Minibinder variants against a Bacteroidales glycosyl transferase

The target was a glycosyl transferase family 1 domain-containing protein from Bacteroidales.

Target sequence, possibly a single domain: MKIVYCIKSLHPSGGTERVLTTKMNFLAEHTECSVYVILQDEQGAPFFQLSPKVHRISLRVKGKRDYRIALEQTLISLRPDVTVCVGGQELSFINDLKDGSKKVLEFHYTKNFLVNFVKGIRRIPFKSLHLLKVWLIQKRLAHYVKKFDLVVGLTARDVQLWGSPVNMTYVYNPLSFRSSVKSTTQNKEIISVGSFTPAKGMDLLVEAFGRIALRYPDWRLSIYGSGQDYNLLKELIAQYHIESQVSLYEPVRNIGDKMVESSIYAFPSRSDGFGLVLTEAMECGLPCVAFDCECGPREILSPDTGILVPPQDINGFAHALARLMDSDSLRKNMGERAAEEVSRFYPENIMPRWLELFNKLVKNSL

Starting binder and first reference: PSKRERAIAEYTAEMYRLMDEVDVLFAQLLKLILDGDSKEKIKAKYEETMDKIDDLFNVMYNIVVLQDDEHD

Structure prediction before any mutation:
Amino acid sequence: MKIVYCIKSLHPSGGTERVLTTKMNFLAEHTECSVYVILQDEQGAPFFQLSPKVHRISLRVKGKRDYRIALEQTLISLRPDVTVCVGGQELSFINDLKDGSKKVLEFHYTKNFLVNFVKGIRRIPFKSLHLLKVWLIQKRLAHYVKKFDLVVGLTARDVQLWGSPVNMTYVYNPLSFRSSVKSTTQNKEIISVGSFTPAKGMDLLVEAFGRIALRYPDWRLSIYGSGQDYNLLKELIAQYHIESQVSLYEPVRNIGDKMVESSIYAFPSRSDGFGLVLTEAMECGLPCVAFDCECGPREILSPDTGILVPPQDINGFAHALARLMDSDSLRKNMGERAAEEVSRFYPENIMPRWLELFNKLVKNSL
Amino acid sequence: PSKRERAIAEYTAEMYRLMDEVDVLFAQLLKLILDGDSKEKIKAKYEETMDKIDDLFNVMYNIVVLQDDEHD
């Protein structure tokens, strides 16, 4: 089976690029699939190591018109069985191309991700008018979703938010690393990792910790990331007088090592796609505290592996953190269960579903 | 500023420019409808407006993708 993935670039180090690289590598290395990636505008070397068995094609086009022409010519030449769109400029035209391949949309964000993005712009005038434009975008997306032979979302809940279209299903994202060393959960450190944007909710985490920090003077909170909320976070830390307990760190490549040295993972997101970082924390043996935000956390965590808190319930989040901070045995037991249960997200347990979906698509064309 | 921060800034400027263009196109579409203009002109303006909406989606998507980037 010949499978083509379309993406702008693999140079960024984001979750989409990590997941796509993990999936393409698995298909190329462990199945009979011939895997191609078509890069619209390759901006440098792939950040994540791409298997040499994945065939890379660089179009080097910036505009939508040139991209349409180049992509169609390439697909006609390749004659793939399946072509996968992840939401780039090709979304508006890929189903009109005359290459004959089955078309799959792999959506790496939830239905409402742009609503949440616009709501998070802190100083935008006429926000209601911009939300109207996002509503129009969502109607356009629903129109395009119907045109694909298959649409694959991130979670069962996200499929429900789309209204359970007959051509839509979900597949959980595969975990992209393994850790042979697990946290002891004895170090008095809470860790959180993510961009400093309103969606990731680090402000809610700083507030929650600030409400209890005086009772736990030997506990520390380490937050790894960068983004627009950096100064807001510094102001909140000063407002709660917790500078001695809370540290903001720039992103690091060895985040698994930092997780193993910590004892609690905090996931304070207001919205997220899948929540890949939760599966990474579980692989490191961390018990998790998460807001039950739209989609991922309720499908990743169980009562044995973490504590789900109603969205934006800052006092509830603080109480959940305190519960884990107070009990060495609870942290240890939840962390061990997390490390056991996370195996369901291993590529060898996720990717057979993708192969099944692709095989069904090709069988229907024959 | 980093390469990532410059790219976000460029996309953000383009996002606001496209938001303004969409507002203009929407106003032009509404004027054609209220004036009772030909169905062909209304359809053409509608398609032009929707194409610009698709461009706005792509720019906003690129901003969100870059904000999720771990490499900065």

Every gain, loss and neutral result below is a computational estimate, and the structures too were modelled rather than measured.

Trial 1 made the mutation D69S in the binder's C-terminal loop, where the aspartate lay against target P12 and S13 and hydrogen-bonded to S13. The change was predicted to be helpful and became the reference. Serine kept the bond to the S13 backbone, and binder H71 gained contact with target V252 and R253. A smaller, uncharged residue may have let the tail settle better.

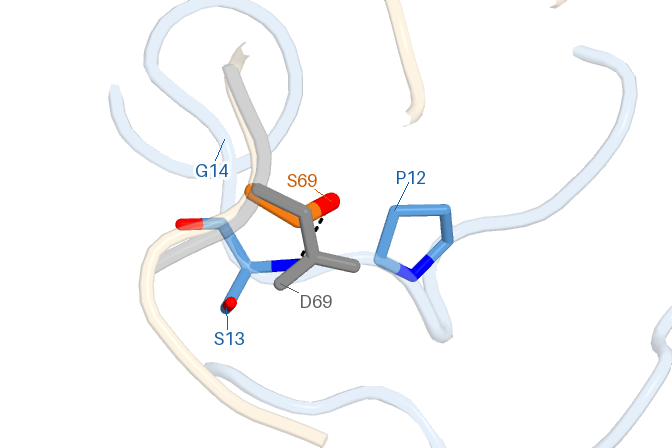
D69S beside target P12, S13 and G14, with the old side chain gray, the new one orange and target residues blue. Dashes in these pictures mark polar contacts in a single prediction; the text follows the consensus of the predictions, so the two can differ.

Trial 2 tested E70L in the same loop. The glutamate formed a salt bridge with target R18, and its backbone bonded to target S13. This mutation was predicted to be helpful and was carried forward. Leucine gave up the salt bridge but kept a backbone bond to S13 and rested on target G194, S195 and P251, while binder S69 added a bond to S13. Covering that patch probably outweighed the lost charge pair.

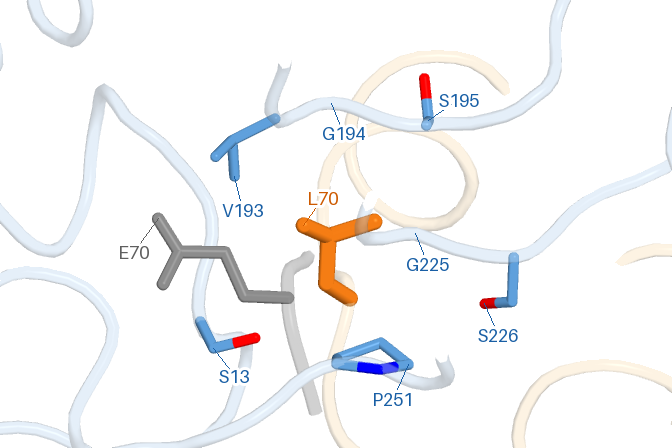
E70L among target S13, G194, S195 and P251.

Trial 3 introduced H71M. This loop histidine touched target S13, F47, P251, V252 and R253, with a backbone hydrogen bond to S13. The swap was predicted to be harmless, and the reference stayed as it was. Methionine retained the backbone bond and the contacts with F47, V252 and R253, apparently enough to stand in for the ring.

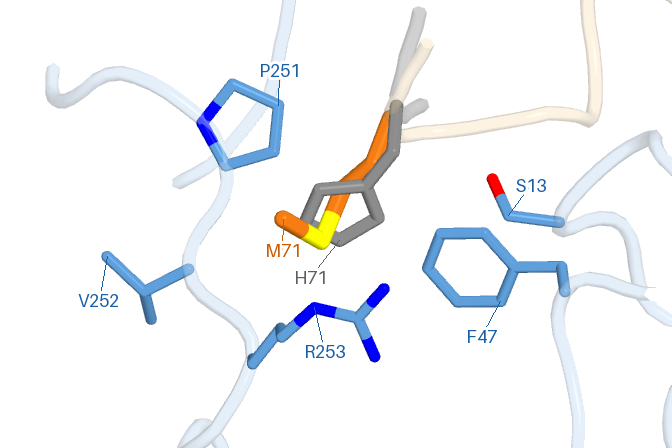
H71M with target S13, F47, P251, V252 and R253.

Trial 4, L70K, replaced the loop leucine lying on target G194, S195 and P251. Lysine was predicted to be harmful and was dropped. The backbone bond to target S13 survived, but the leucine's packing vanished and the new positive charge sat near target R18. Lost packing and repulsion likely cost more than a new salt bridge between binder D68 and target K200 returned.

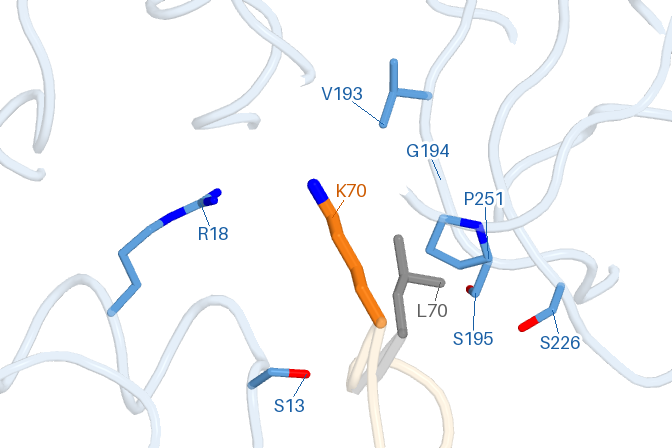
L70K near target S13, R18, G194, S195 and P251.

Trial 5 made Y61F in helix 2. The tyrosine hydrogen-bonded to the backbone of target V86 and leaned on G87, Y109 and F113. Removing its hydroxyl was predicted to be neutral, so Y61 remained. Phenylalanine lost the bond, kept the ring contacts and also reached target F107, which suggested that the ring mattered more than the hydroxyl.

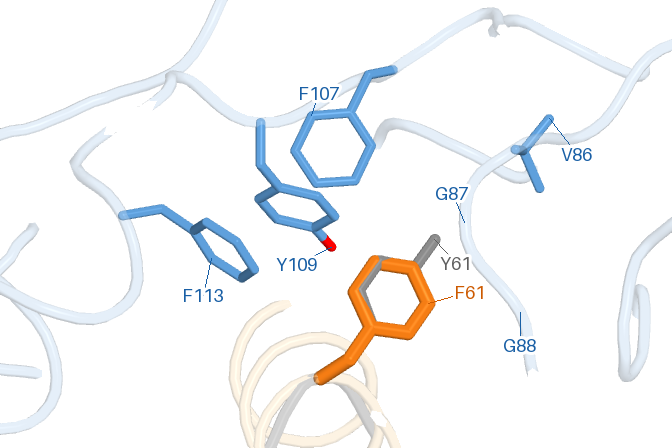
Y61F among target V86, G87, F107, Y109 and F113.

Trial 6 tested D68F at the end of helix 2, where the aspartate hydrogen-bonded to target Y109. The mutation was predicted to be very harmful and was discarded. The binder could no longer be placed reliably, leaving no new contacts to interpret. A bulky ring may fit poorly where a short polar side chain had bonded.

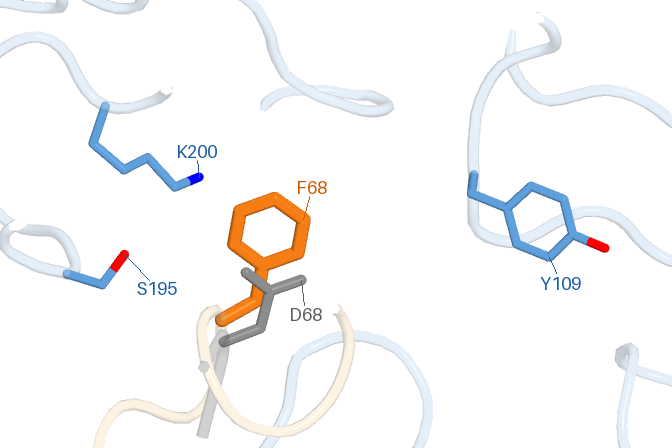
D68F with target Y109, S195 and K200.

Trial 7 combined D55W, N58M and M60V in helix 2. D55 paired with target K64, N58 touched target Q89, and M60 lay against target L114 and F117. Predicted to be strongly harmful, the set was not kept. No dependable binding arrangement emerged. Losing a salt bridge and shortening a hydrophobic side chain were both plausible costs, but no single mutation could be blamed.

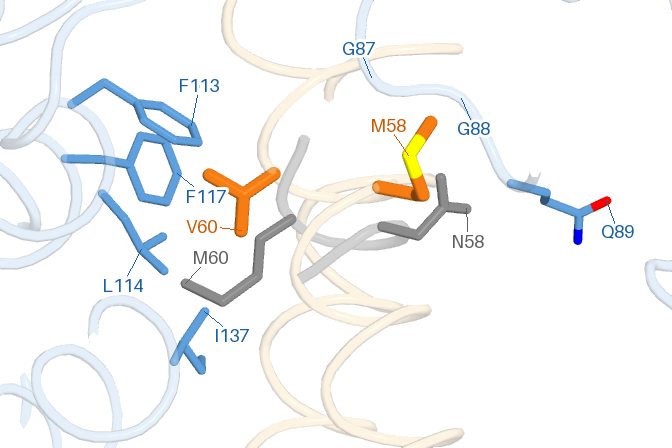
M60V and N58M near target Q89, F113, L114 and F117.

Trial 8 made F57Y in the middle of helix 2, where the ring sat among target L91, F107, F113, L114, I137 and L141. The added hydroxyl was predicted to be helpful, and Y57 entered the reference. Tyrosine kept these hydrophobic neighbours except F107 and hydrogen-bonded to the backbone of target G87. Binder N58 also gained a bond to the backbone of target Q89. The pocket seemed to suit a ring whose polar tip could reach the main chain at its edge.

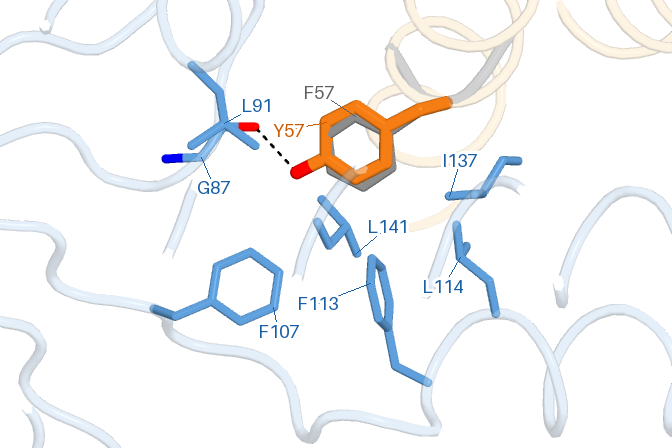
F57Y among target G87, L91, F107, F113, L114, I137 and L141.

Trial 9 brought together L56Y and N62E in helix 2 and D72I at the C terminus. L56 contacted target K133 and I137, N62 grazed target K8, and D72 had no lasting partner. The combination was predicted to be harmful and was set aside. Y56 hydrogen-bonded to target H130, E62 formed a salt bridge with K8, and I72 met target H11 and P12. However, binder I53, D54 and Y57 lost packing against target I137, S92 and G87, respectively. The additions may have disturbed the seating of helix 2, though their separate effects were unknown.

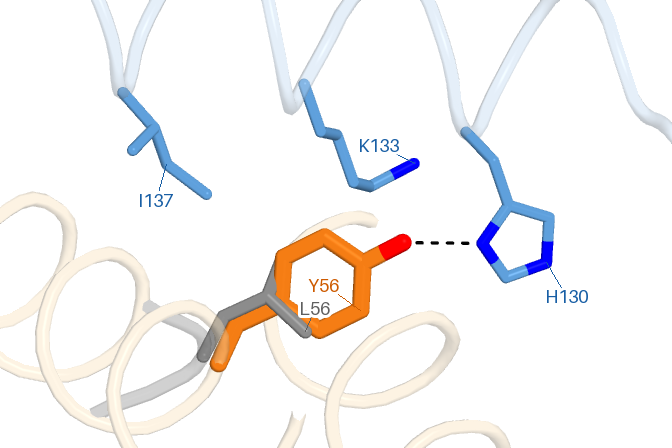
L56Y beside target H130, K133 and I137.

Trial 10 tested D72G, at a terminal residue with no consistent hold on the target. The prediction was that it was harmless, and the reference did not change. Glycine found no stable partner either, and binder Q67 lost its backbone bond to target S195. The aspartate side chain appeared to contribute little.

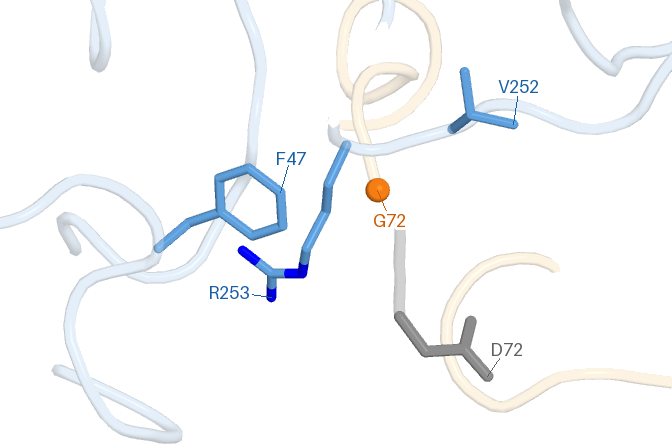
D72G near target F47, V252 and R253, with the old binder laid onto the new pose.

Trial 11 made V22I in helix 1, where valine touched target K133. It was predicted to be neutral, and the reference kept valine. Isoleucine met the same lysine, so its extra carbon seemed to find nothing new.

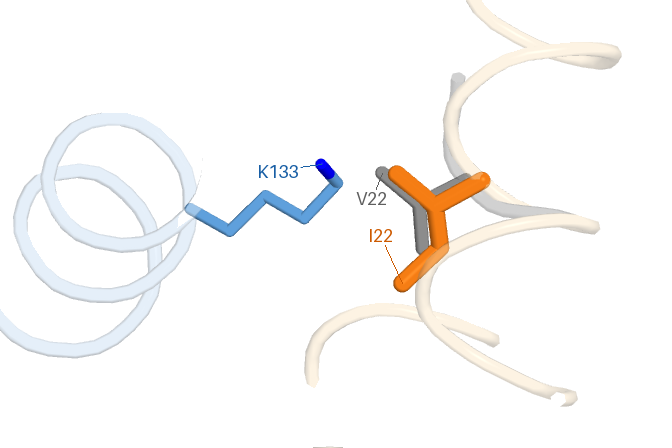
V22I next to target K133.

Trial 12 combined D23Y in helix 1 with D55Q and N58S in helix 2. D23 and D55 formed salt bridges with target K133 and K64, respectively, and N58 touched target Q89 and bonded to its backbone. Together the mutations were predicted to be harmful, and none was retained. Y23 only brushed K133, Q55 had no regular contact, and S58 scarcely reached Q89. Removing these polar links probably explained the decline, although their shares could not be separated.

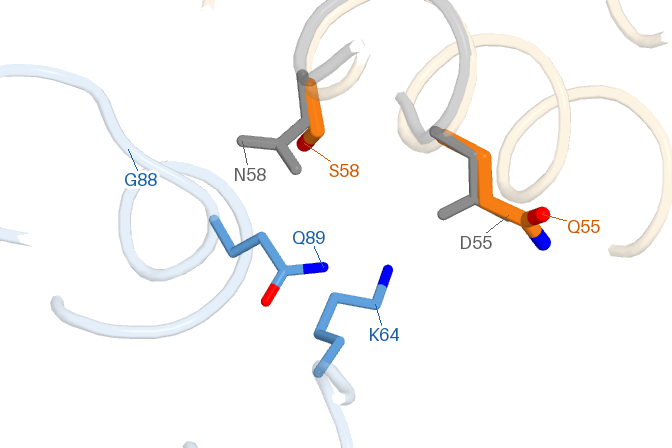
N58S and D55Q with target K64, G88 and Q89.

Trial 13 joined V22I and F26L in helix 1 with H71F in the loop. V22 touched target K133, F26 touched target L136, and H71 lay against target S13, F47, P251, V252 and R253. This set was predicted to be helpful and became the reference. Each new residue kept its predecessor's partners, while binder M60 gained target V134 and binder L56 lost K133. These contacts did not clearly explain the gain. Since V22I alone had been neutral, F26L, H71F or the combination may have improved the fit.

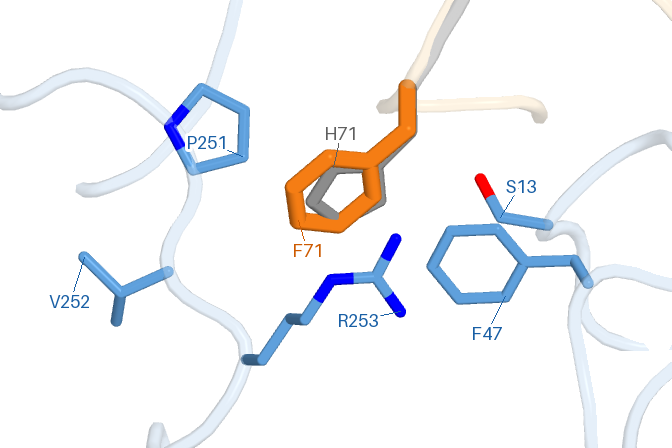
H71F with target S13, F47, P251, V252 and R253.

Trial 14 tested D23P, Y57R and D72P. D23 paired with target K133, Y57 filled the hydrophobic pocket and bonded to target G87, and D72 skimmed target H11. The variant was predicted to be very harmful, and the reference stood. R57 bonded to the backbones of target G87 and G88 and still touched L91 and I137, but lost F113, L114 and L141. P23 touched K133 without a salt bridge, P72 had no lasting partner, and binder I22 and L26 lost their target contacts. A charge in the pocket and a proline within helix 1 were both likely liabilities, though neither was tested alone.

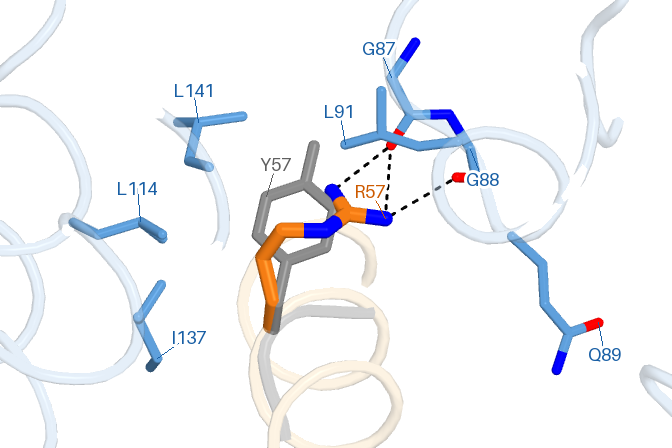
Y57R among target G87, G88, L91, L114, I137 and L141.

The best design overall came from trial 13 and carried V22I, F26L, F57Y, D69S, E70L and H71F. It was predicted to be far better than the start, with a confidently modelled interface.

Final binder: PSKRERAIAEYTAEMYRLMDEIDVLLAQLLKLILDGDSKEKIKAKYEETMDKIDDLYNVMYNIVVLQDSLFD

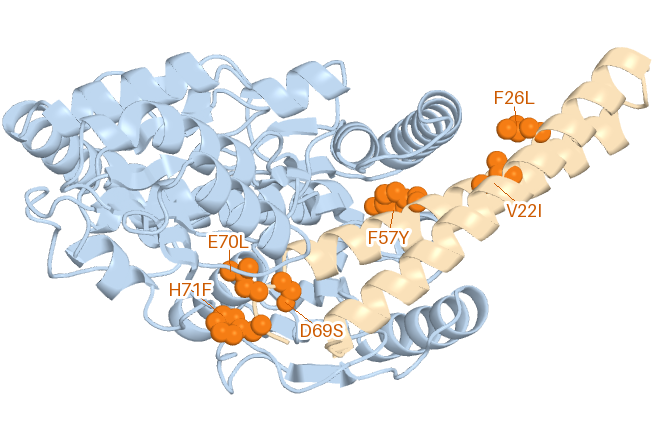
The final complex, with the target pale blue, the binder pale orange and side chains that differ from the start shown as orange spheres.

The predictions favored a binder whose helix 2 laid nonpolar side chains at 53, 56, 57, 60, 61, 63 and 64 across the target surface around Y109, F113, L114, F117 and I137. Position 57 did best with tyrosine, which combined pocket packing with a bond to the target backbone, whereas 61 accepted tyrosine or phenylalanine. Around this core, the favored designs kept aspartates at 23 facing target K133, at 51 and 55 facing K64, at 54 facing R140 and at 68 facing Y109, plus an asparagine at 58 facing Q89. Of those, only position 68 was tested alone. Helix 1 took aliphatic residues at 22 and 26.

In the tail, the predictions favored serine at 69, leucine at 70 and a sizeable side chain such as phenylalanine at 71, with hydrogen bonds to target S13 preserved and little required of 72. They argued against a positive charge at 70, near target R18, and against a bulky ring at 68. With less certainty, because the mutations came in groups, they also disfavored arginine at 57, proline within helix 1, stripping away the flanking polar links, and adding peripheral contacts at the expense of helix 2's packing.